Designing an antibody Fv against a plasmid stabilization protein

The starting design is an antibody Fv, a heavy and a light variable domain, and the prediction finds no settled way for it to sit on its target. That target is a plasmid stabilization protein from Acetobacter orientalis, or possibly one domain of it. Every structure here is computed, and every gain, loss or tie is an estimate rather than a measurement.

Target sequence: MTLRALYTLKFRPKAADAFNKLDKPKREQLAKKLQQRLLNPRVSSAQLRGDLAGLYKIKMKGIRAVYQVKDDEMILLVLVIDKRENDDVYK

Starting design: VH: QVQLKESGPDLVQPSQTLSLTCTVSGFSITEYVVHWVRQPPGKGLEWVGTLWKKGNTDYNSALKSRLSISRDTSKNQVFLKLSSLETEDTAMYYCTRERGRSDLIDPFDYWGQGTSVTVSS VL: DIQMTQTTSSLSASLGDRVTFSCRASQDIDYDLNWYQQKPDGTVKLLIFYADSLESGVPSRFSGSGSGTDYSLTIANLEQEDFATYFCQQSDQFPLTFGSGTKLEIK

The two are predicted to dock like this:
Amino acid sequence: MTLRALYTLKFRPKAADAFNKLDKPKREQLAKKLQQRLLNPRVSSAQLRGDLAGLYKIKMKGIRAVYQVKDDEMILLVLVIDKRENDDVYK
Amino acid sequence: QVQLKESGPDLVQPSQTLSLTCTVSGFSITEYVVHWVRQPPGKGLEWVGTLWKKGNTDYNSALKSRLSISRDTSKNQVFLKLSSLETEDTAMYYCTRERGRSDLIDPFDYWGQGTSVTVSS
Amino acid sequence: DIQMTQTTSSLSASLGDRVTFSCRASQDIDYDLNWYQQKPDGTVKLLIFYADSLESGVPSRFSGSGSGTDYSLTIANLEQEDFATYFCQQSDQFPLTFGSGTKLEIK
């Protein structure tokens, strides 16, 4: 038996822009992780806390995608792609 | 200059309540996430709990029934209370902050010096 | 919960040596691995974040590497100030967990 994804992947415009600006290896890796998450989008270990409570993350080195699960539309909506490389703007 | 400093009693008895204060300067506890971390003697570090920027909290499940983290934003202070103390609660206690200002999990870039707490009868 | 394993509890080395510390996660943490230095007086300092990124102000003789479940910290040309305990920590998910630490002692 092959499980099929019930959710479709959508991006908010800024997240789509950020996704398309990733270099090819990172973009392909993130796309693969997102496609896999469509099979079971509510992963308890991926839940965000604080101001982002109720949202979820997918991670790869220096990059985090924040997404919302919309059951009424059967959509995994990517809200933000945040780059966490060695950038000292926070210091 | 970013600083965190823990304060509280160094010796407490079993069954009592531990009360610790983390006094912060150089940043606002409404802008950065603060954690409590502890280290029993000769052992590793253990995450105790998190104070989020809006004042809500998350606790290590092993401690949750006895743990309360709170704050006073006007004094820029974070508080830890741990009730029904056991000798296993003997540890160095640290407060530390996350490097970034988002609520994503980030490394801890500034740590307090730590305060030693002994739970003994 | 993600367990972080540092199997070596202590290492002995001399000034000028190169040493490597190992850290293993019980599952893939995809570079969300941090290294901290704890001095004998108990002070703690961030050295490396995201597995291989050097924190500002940390000497370049420190470096990190690894991926998936296996990570390493390397110190080249050991100096007196480097004799301390080194902890790894995963920041992939809650509960945040640390390795038990490896103490670096002077030979």
């Amino acid at each position: 038996m092959t499980l099929r994804a019930l959710y479709t992947l959508k991006f908010r415009p800024k997240a789509a822009d950020a996704f398309n600006k990733l270099d090819k290896p990172k973009r392909e890796q993130l796309a693969k992780k997102l496609q896999q998450r469509l099979l079971n989008p509510r992963v308890s270990s991926a839940q965000l806390r604080g101001d982002l409570a109720g949202l979820y993350k997918i991670k790869m080195k220096g990059i985090r995608a924040v997404y919302q699960v919309k059951d009424d539309e059967m959509i995994l909506l990517v809200l933000v792609i945040d780059k966490r490389e060695n950038d000292d703007v926070y210091k | 200059q970013v600083q965190l400093k823990e304060s509280g009693p160094d010796l407490v008895q079993p069954s009592q309540t531990l009360s610790l204060t983390c006094t912060v300067s150089g940043f606002s506890i409404t802008e950065y996430v603060v954690h409590w971390v502890r280290q029993p003697p000769g052992k590793g570090l253990e995450w105790v709990g998190t104070l989020w920027k809006k004042g809500n909290t998350d606790y290590n499940s092993a401690l949750k029934s006895r743990l309360s983290i709170s704050r006073d934003t006007s004094k820029n202070q974070v508080f830890l209370k741990l009730s029904s103390l056991e000798t296993e609660d003997t540890a160095m206690y640290y407060c530390t902050r996350e490097r970034g200002r988002s609520d994503l999990i980030d490394p801890f870039d500034y740590w307090g010096q730590g305060t030693s707490v002994t739970v003994s009868s | 919960d993600i367990q972080m394993t540092q199997t070596t509890s202590s290492l002995s080395a001399s000034l000028g040596d190169r040493v490597t510390f190992s850290c293993r996660a019980s599952q893939d943490i995809d570079y969300d691995l941090n290294w901290y230095q704890q001095k004998p007086d108990g002070t703690v300092k961030l050295l490396i974040f995201y597995a291989d990124s050097l924190e500002s102000g940390v000497p370049s003789r420190f470096s990190g590497s690894g991926s998936g479940t296996d990570y390493s910290l390397t110190i080249a040309n050991l100096e007196q100030e480097d004799f301390a305990t080194y902890f790894c920590q995963q920041s992939d998910q809650f509960p945040l967990t640390f390795g038990s630490g490896t103490k670096l002692e002077i030979k």

Residues are numbered sequentially along each chain, not by an antibody numbering scheme. Each variant is made from, and compared with, the best design so far, called the template.

Variant 1. The swap is light p.Asp32Gly, in CDR-L1, where the aspartate has no contacts that can be assigned. The predicted effect is negative, and the starting design remains the template. The glycine version has no dependable pose either, so contacts cannot explain the loss.

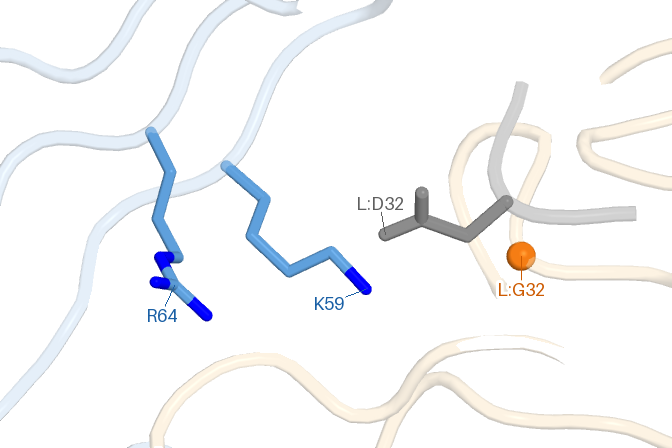
Light p.Asp32Gly with target Lys59 and Arg64; in close-ups the old side chain is gray, the new one orange and the target's residues blue. These views use one predicted model apiece and draw its polar contacts as dashes; a bond that most other predictions lack is treated as absent in the text.

Variant 2. Light p.Tyr50Glu replaces a CDR-L2 tyrosine whose partners are likewise unknown. Predicted affinity rises, and this becomes the template. A pose now emerges, with Glu50 hydrogen bonding to the backbone of target Gly62 and resting against target Arg84. An acid may help this still unsettled binder find a place on a basic surface.

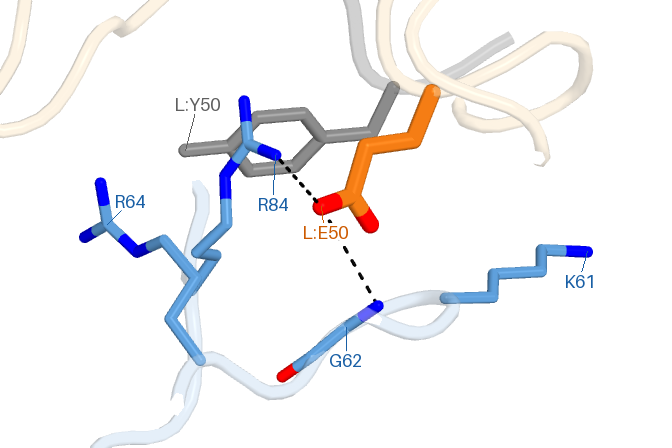
Light p.Tyr50Glu with target Lys61, Gly62, Arg64 and Arg84.

Variant 3. Light p.Asp30Ile removes a CDR-L1 aspartate that forms a salt bridge with target Lys33. The swap is predicted to be helpful and is kept. Ile30 lies against target Lys59 and Met60, while heavy Arg99 gains contact with target Asp87. Methionine and the hydrocarbon stem of lysine offer nonpolar surface, which probably repays the lost charge pair.

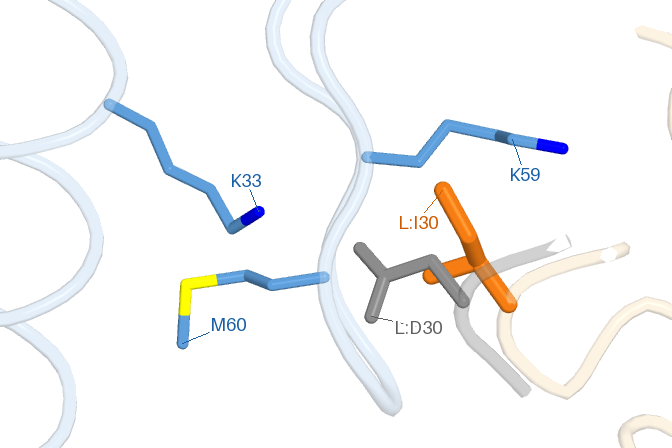
Light p.Asp30Ile with target Lys33, Lys59 and Met60.

Variant 4. Heavy p.Arg101Gly and heavy p.Asp103Gly both alter CDR-H3. Arg101 leans on target Tyr90. Asp103 lies along target Gly50, Asp51 and Leu52, hydrogen bonding to the Asp51 backbone but close to that residue's negative charge. The pair comes out ahead in the prediction and is carried forward. Gly101 only grazes target Asp51, and Gly103 brushes target Leu48, Arg49 and Leu52. Heavy Lys54 and Arg99 lose contact with target Asp51 and Asp87, respectively. Relief of repulsion or crowding may outweigh these losses, though neither swap can be credited alone.

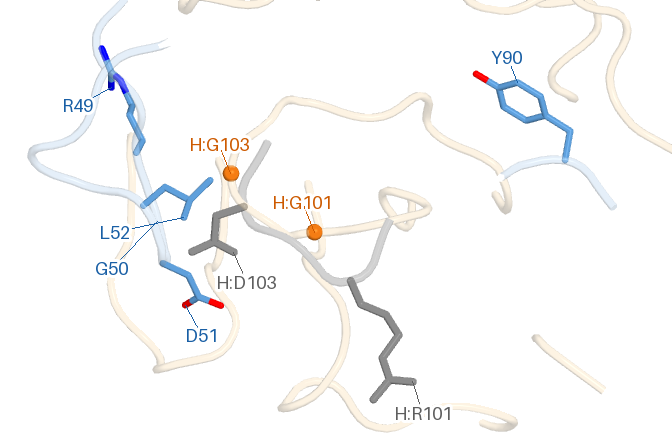
Heavy p.Arg101Gly and p.Asp103Gly with target Arg49, Gly50, Asp51, Leu52 and Tyr90.

Variant 5. Heavy p.Ile105Leu changes a CDR-H3 residue in faint contact with target Lys57 and Arg84. Predicted affinity holds about level, so the template keeps isoleucine. Leucine skims the same residues, and the heavy Leu104 backbone gains a hydrogen bond to target Arg64. These similarly sized, uncharged side chains seem interchangeable here.

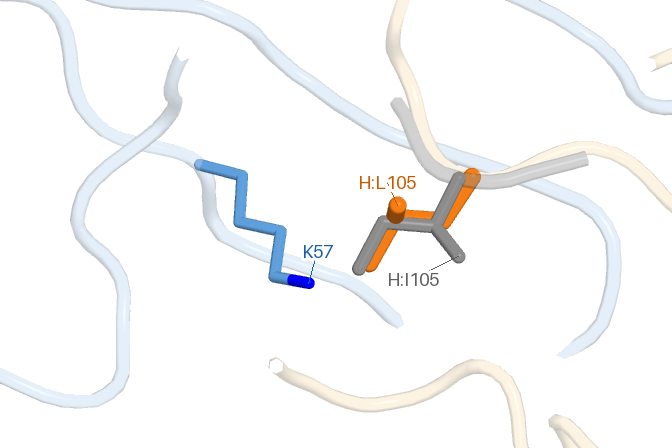
Heavy p.Ile105Leu with target Lys57.

Variant 6. Heavy p.Ser102Thr accompanies light p.Glu50Tyr. Ser102, in CDR-H3, just reaches target Asp51 and Leu52, while Glu50 hydrogen bonds to the target Gly62 backbone and forms a salt bridge with target Arg64. The variant comes out behind in the prediction and is dropped. Thr102 makes the same slight contacts as serine, and Tyr50 lies against target Arg84 and hydrogen bonds to it. That may be a poor exchange for the glutamate's bonds in this setting, but the threonine could also contribute.

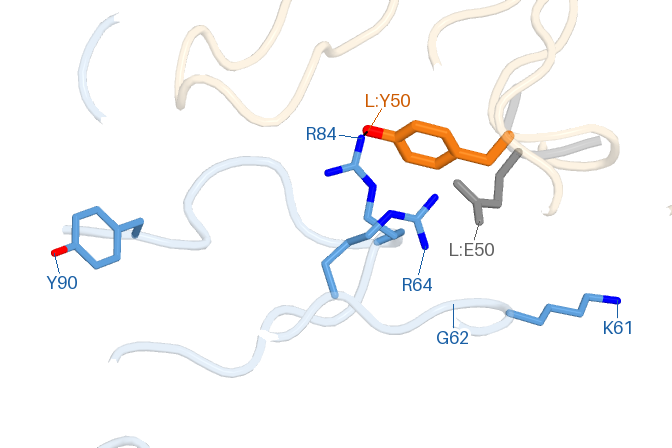
Light p.Glu50Tyr with target Lys61, Gly62, Arg64, Arg84 and Tyr90.

Variant 7. Light p.Tyr31Gly is paired with light p.Glu50Tyr. Tyr31, in CDR-L1, rests on target Lys61, and Glu50 holds target Gly62 and Arg64 as before. Predicted affinity falls sharply, leaving the template unchanged. The variant has no reliable pose. Giving up a ring and a salt bridge together may leave the light chain too little grip, though the effects cannot be separated here.

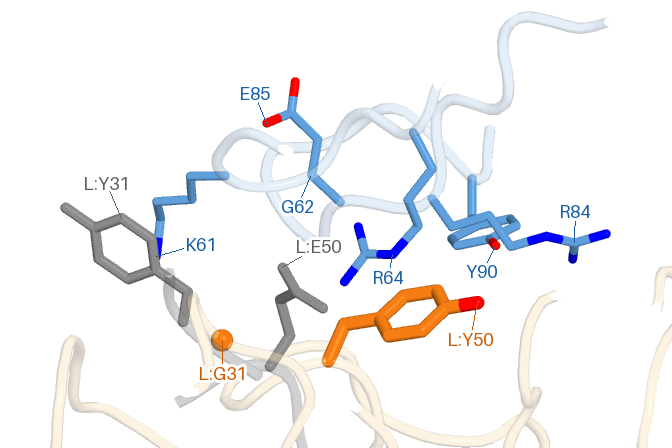
Light p.Tyr31Gly and p.Glu50Tyr with target Lys61, Gly62, Arg64, Arg84, Glu85 and Tyr90.

Variant 8. Heavy p.Pro107Gly is paired with light p.Glu50Tyr. Pro107, in CDR-H3, grazes target Arg84, and Glu50 again starts out bonded to target Gly62 and Arg64. The predicted effect is positive, and both swaps enter the template. The pose shifts, and Gly107 has no lasting target contact. Tyr50 hydrogen bonds to the backbones of target Met60 and Ile63 and nestles against target Gly62, Ile63 and Arg84. Heavy Trp52 and Lys53 settle against target Asp51, with a Lys53 backbone hydrogen bond replacing its salt bridge, while heavy Asp58 and Leu104 lose some contact. A more flexible CDR-H3 may let the tyrosine seat differently, so the best residue at light 50 appears to depend on its surroundings.

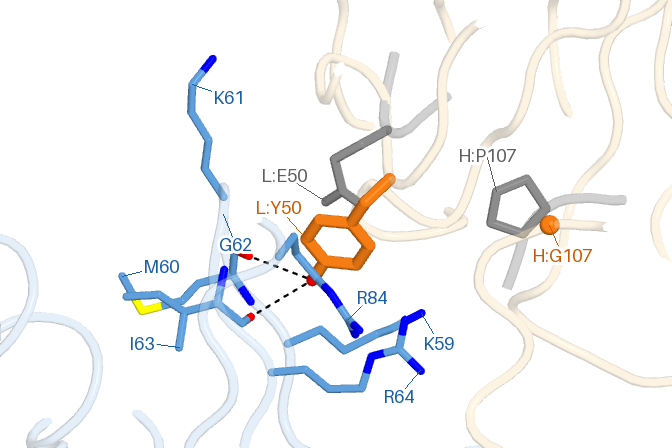
Light p.Glu50Tyr and heavy p.Pro107Gly with target Lys59, Met60, Lys61, Gly62, Ile63, Arg64 and Arg84.

Variant 9. The swaps are heavy p.Glu98Asn, in CDR-H3, and light p.Asp52Glu, in CDR-L2. Glu98 has no regular target partner, and Asp52 only just reaches target Lys61. Together they are predicted to be helpful, and both are kept. Asn98 also stays clear of the target, but Glu52 forms a salt bridge with Lys61. The heavy Ile105 backbone gains a hydrogen bond to target Arg64, and heavy Asp106 is no longer close to the like charge of target Asp82. Glutamate's extra reach is a plausible cause, though Asn98 may help indirectly.

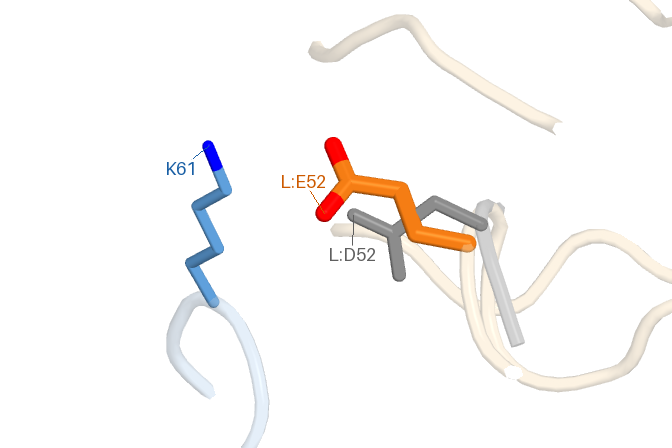
Light p.Asp52Glu with target Lys61.

Variant 10. Light p.Phe49Val comes with light p.Asp92Asn. Phe49, a framework residue, lies against target Glu85 and Asn86. Asp92, in CDR-L3, forms salt bridges with target Lys57 and Lys59, and its backbone hydrogen bonds to Lys57. The predicted effect is strongly negative, and the template stands. Val49 makes no sustained contact and Asn92 merely brushes the lysines. Light Ile29, Asp32 and Ser53 also lose bonds to the target. Either the smaller side chain or the missing charge could be responsible, or both.

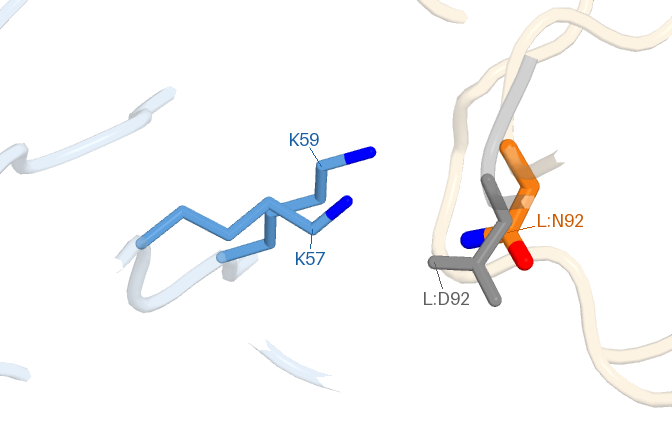
Light p.Asp92Asn with target Lys57 and Lys59.

Variant 11. Heavy p.Ile105Arg changes the residue whose backbone now hydrogen bonds to target Arg64. It comes out far behind in the prediction and is discarded. Arg105 sits near target Arg64 and Arg84, the pose moves, and heavy Trp52 and Lys53 lose their hold on target Asp51. Since leucine was tolerated, the likely trouble is a long, positive side chain among other positive charges.

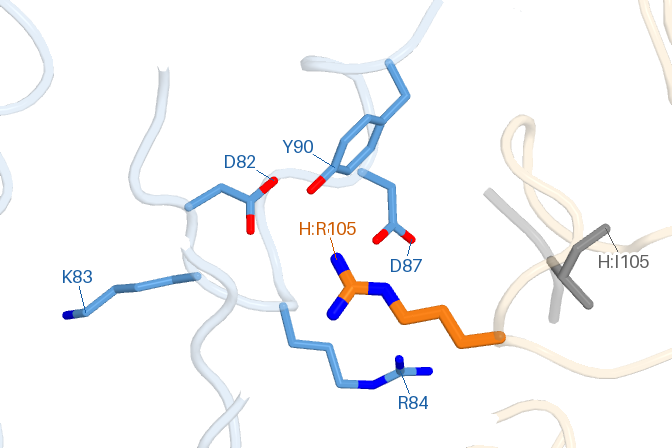
Heavy p.Ile105Arg with target Asp82, Lys83, Arg84, Asp87 and Tyr90, the old binder laid onto the new pose.

Variant 12. Light p.Tyr31Gly, on its own, removes a ring lying across target Met60 and Lys61. The swap is predicted to be very harmful and is not kept. Gly31 has no persistent contact, light Tyr50 leaves target Ile63, and light Gln93 loses its hydrogen bond to the target Ser45 backbone. The ring apparently steadies the surrounding interface, which may also account for much of the loss in variant 7.

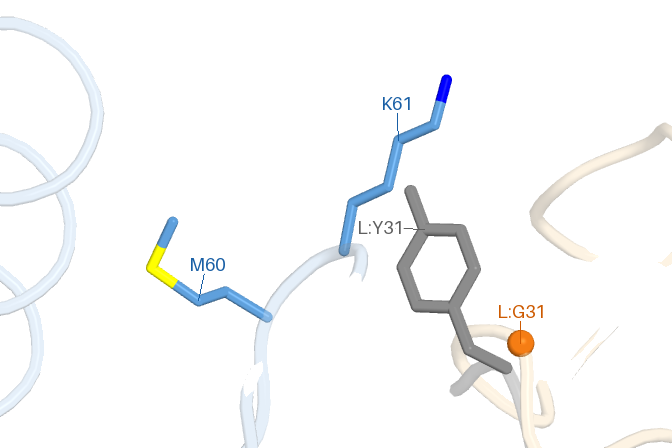
Light p.Tyr31Gly with target Met60 and Lys61.

Variant 13. Light p.Leu54His alters a CDR-L2 residue whose backbone hydrogen bonds to target Asn86. The predicted effect is roughly neutral, and leucine stays. His54 keeps that bond, rests against Asn86 and adds a backbone-to-backbone hydrogen bond with target Asp87. However, light Glu55 approaches the like charge of Asp87, and light Asp32 loses its salt bridge with target Arg64. Gains and losses may cancel.

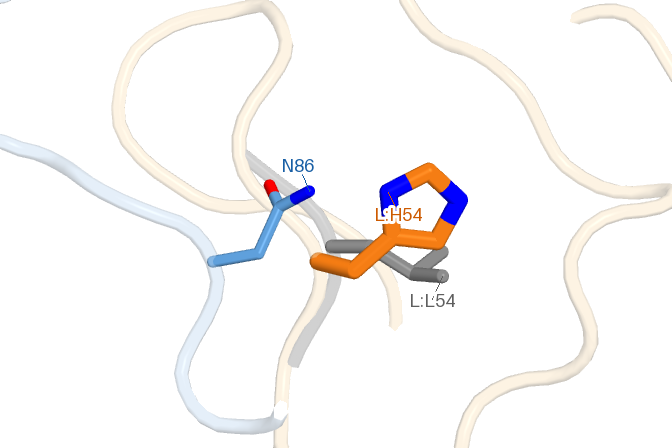
Light p.Leu54His with target Asn86.

Variant 14. Light p.Asp32Arg reverses the charge of a residue that forms salt bridges with target Lys59 and Arg64. Predicted affinity drops steeply, so the template keeps aspartate. No trustworthy pose remains. Arginine would presumably be repelled by both former partners, and the loss with glycine in variant 1 also suggests that the acid itself is useful.

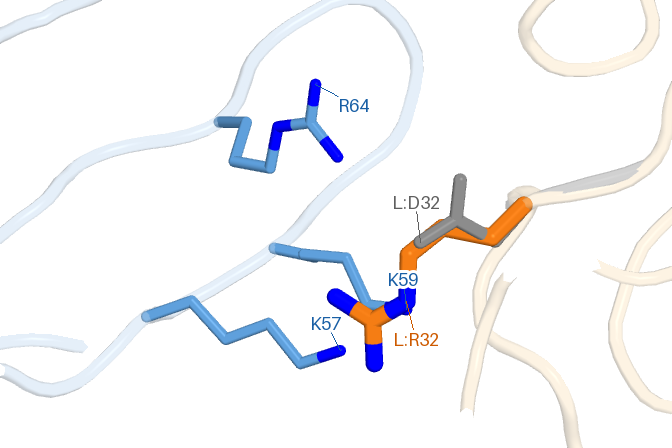
Light p.Asp32Arg with target Lys57, Lys59 and Arg64, the variant laid onto the earlier design's pose.

Variant 15. Light p.Tyr31Phe is combined with light p.Leu54Val. Tyr31 covers target Met60 and Lys61, and the Leu54 backbone bonds to target Asn86. The pair is predicted to be harmless but no real improvement, and the template is unchanged. Both new residues preserve those contacts. Light Ser56 gains a hydrogen bond to target Asp88, while light Asp32 loses its bridge to target Arg64. Light 31 seems to need the ring more than the hydroxyl, and light 54 seems to work mainly through its backbone.

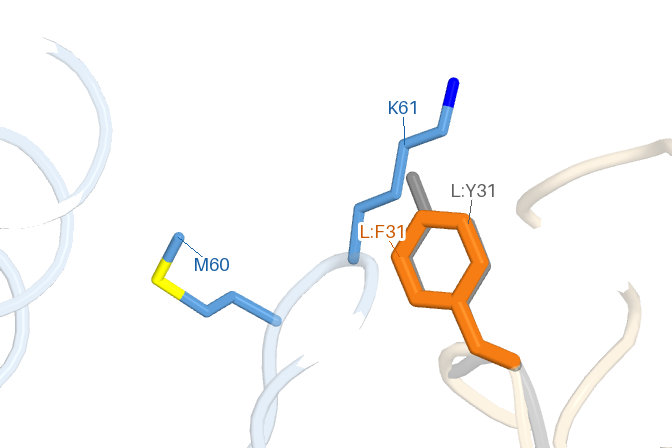
Light p.Tyr31Phe with target Met60 and Lys61.

Variant 16. Heavy p.Gly103Tyr joins light p.Tyr31Phe. Gly103 skims target Asp51 and Leu52, and Tyr31 lies over target Met60 and Lys61. The variant comes out well behind in the prediction and is set aside. Tyr103 presses against target Leu52 and Val66 and hydrogen bonds to target Asp82, while Phe31 retains only Lys61. Heavy Trp52 loses contact with target Asp51, as do the backbones of heavy Lys53 and Lys54. Because Phe31 was tolerated in variant 15, the likelier cause is the bulky Tyr103 displacing CDR-H2.

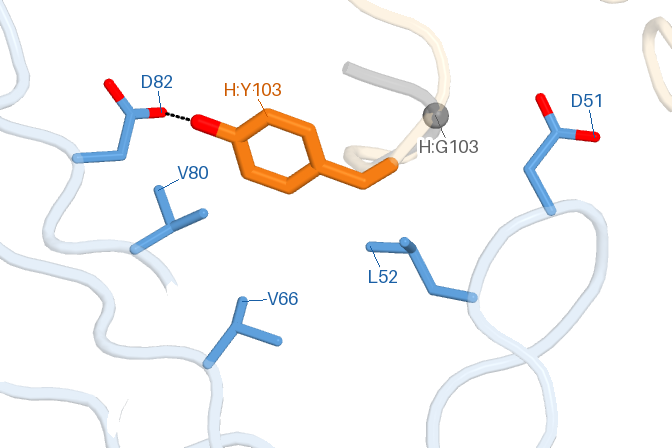
Heavy p.Gly103Tyr with target Asp51, Leu52, Val66, Val80 and Asp82.

Variant 17. Heavy p.Trp52Tyr exchanges a CDR-H2 ring that rests along target Arg49, Gly50 and Asp51. Predicted affinity hardly moves, and tryptophan is retained. Tyrosine covers the same stretch, and light Ser56 picks up a hydrogen bond to target Asp88. Either aromatic face appears sufficient for this loop.

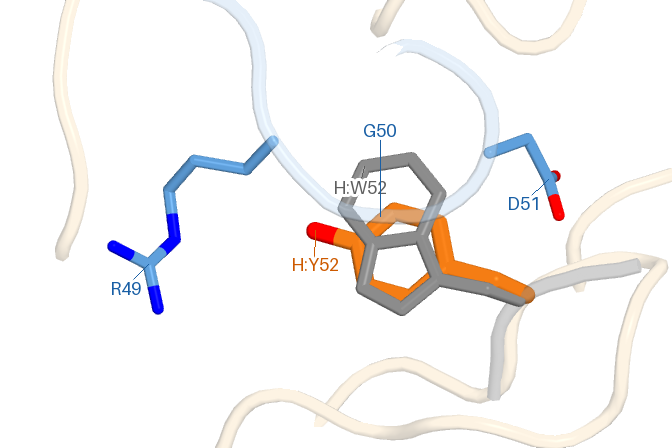
Heavy p.Trp52Tyr with target Arg49, Gly50 and Asp51.

Variant 18. Heavy p.Gly103Tyr is paired with heavy p.Asp106Gln. Gly103 lightly touches target Asp51 and Leu52, and Asp106, also in CDR-H3, forms salt bridges with target Arg64 and Arg84. The combination is predicted to be severely harmful and is not adopted. In a shifted pose, Tyr103 lies against target Leu48 and Leu52, and Gln106 only grazes target Asn86. Heavy Ser102 gains contact with target Asp51, but heavy Trp52 and Lys53 lose theirs. The echo of variant 16 suggests crowding at heavy 103, possibly compounded by the lost salt bridges.

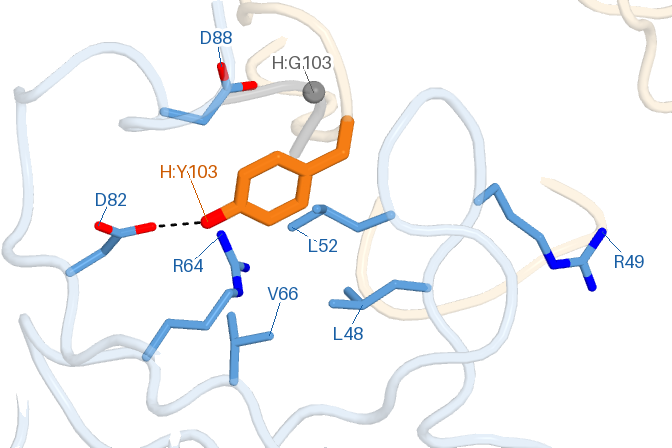
Heavy p.Gly103Tyr with target Leu48, Arg49, Leu52, Arg64, Val66, Asp82 and Asp88.

The best design overall is variant 9, which comes out far ahead of the start in the prediction and has a confidently modelled interface. It carries heavy p.Glu98Asn, p.Arg101Gly, p.Asp103Gly and p.Pro107Gly, with light p.Asp30Ile and p.Asp52Glu. Light 50 is back to its original tyrosine.

Final design: VH: QVQLKESGPDLVQPSQTLSLTCTVSGFSITEYVVHWVRQPPGKGLEWVGTLWKKGNTDYNSALKSRLSISRDTSKNQVFLKLSSLETEDTAMYYCTRNRGGSGLIDGFDYWGQGTSVTVSS VL: DIQMTQTTSSLSASLGDRVTFSCRASQDIIYDLNWYQQKPDGTVKLLIFYAESLESGVPSRFSGSGSGTDYSLTIANLEQEDFATYFCQQSDQFPLTFGSGTKLEIK

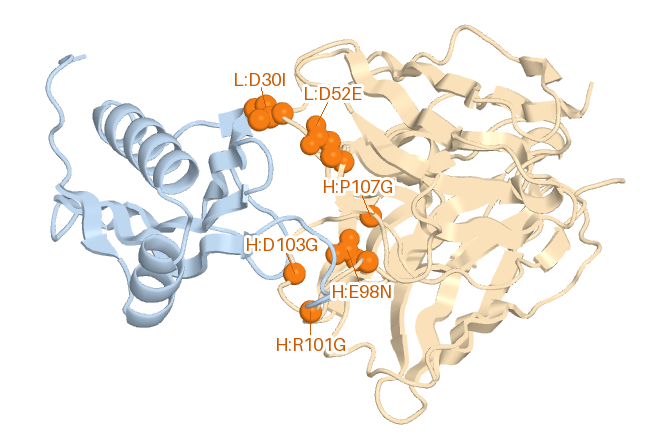
The whole final complex, with the target pale blue, the binder pale orange and the side chains that differ from the start as orange spheres.

The predictions favor a binder that meets this target's basic residues with acids. Light Asp32 and Asp92 and heavy Asp106 engage target Lys57, Lys59 and Arg64 on the strands and Arg84 on a loop. Light Glu52 reaches target Lys61, and heavy Asp58 pairs with target Arg49. Of these acids, only light Asp32 is tested alone.

They also favor rings and nonpolar side chains beside those charges: an aromatic at light 31 over target Met60 and Lys61, isoleucine at light 30 against target Lys59, and tryptophan or tyrosine at heavy 52 along target Arg49 to Asp51. Tyrosine suits light 50 when heavy 107 is glycine. In the model, light Phe49 covers target Glu85 and Asn86, and heavy Leu104, never varied, lies against target Leu48, Leu52, Arg64 and Val66. Light 54 and heavy 105 bond through their backbones and tolerate some uncharged replacements.

The predictions argue against arginine at light 32 or heavy 105, removing the ring at light 31 and, probably, bulk at heavy 103. They favor keeping glycine at heavy 103, which appears to leave room for CDR-H2 to hold the target's Asp51 loop.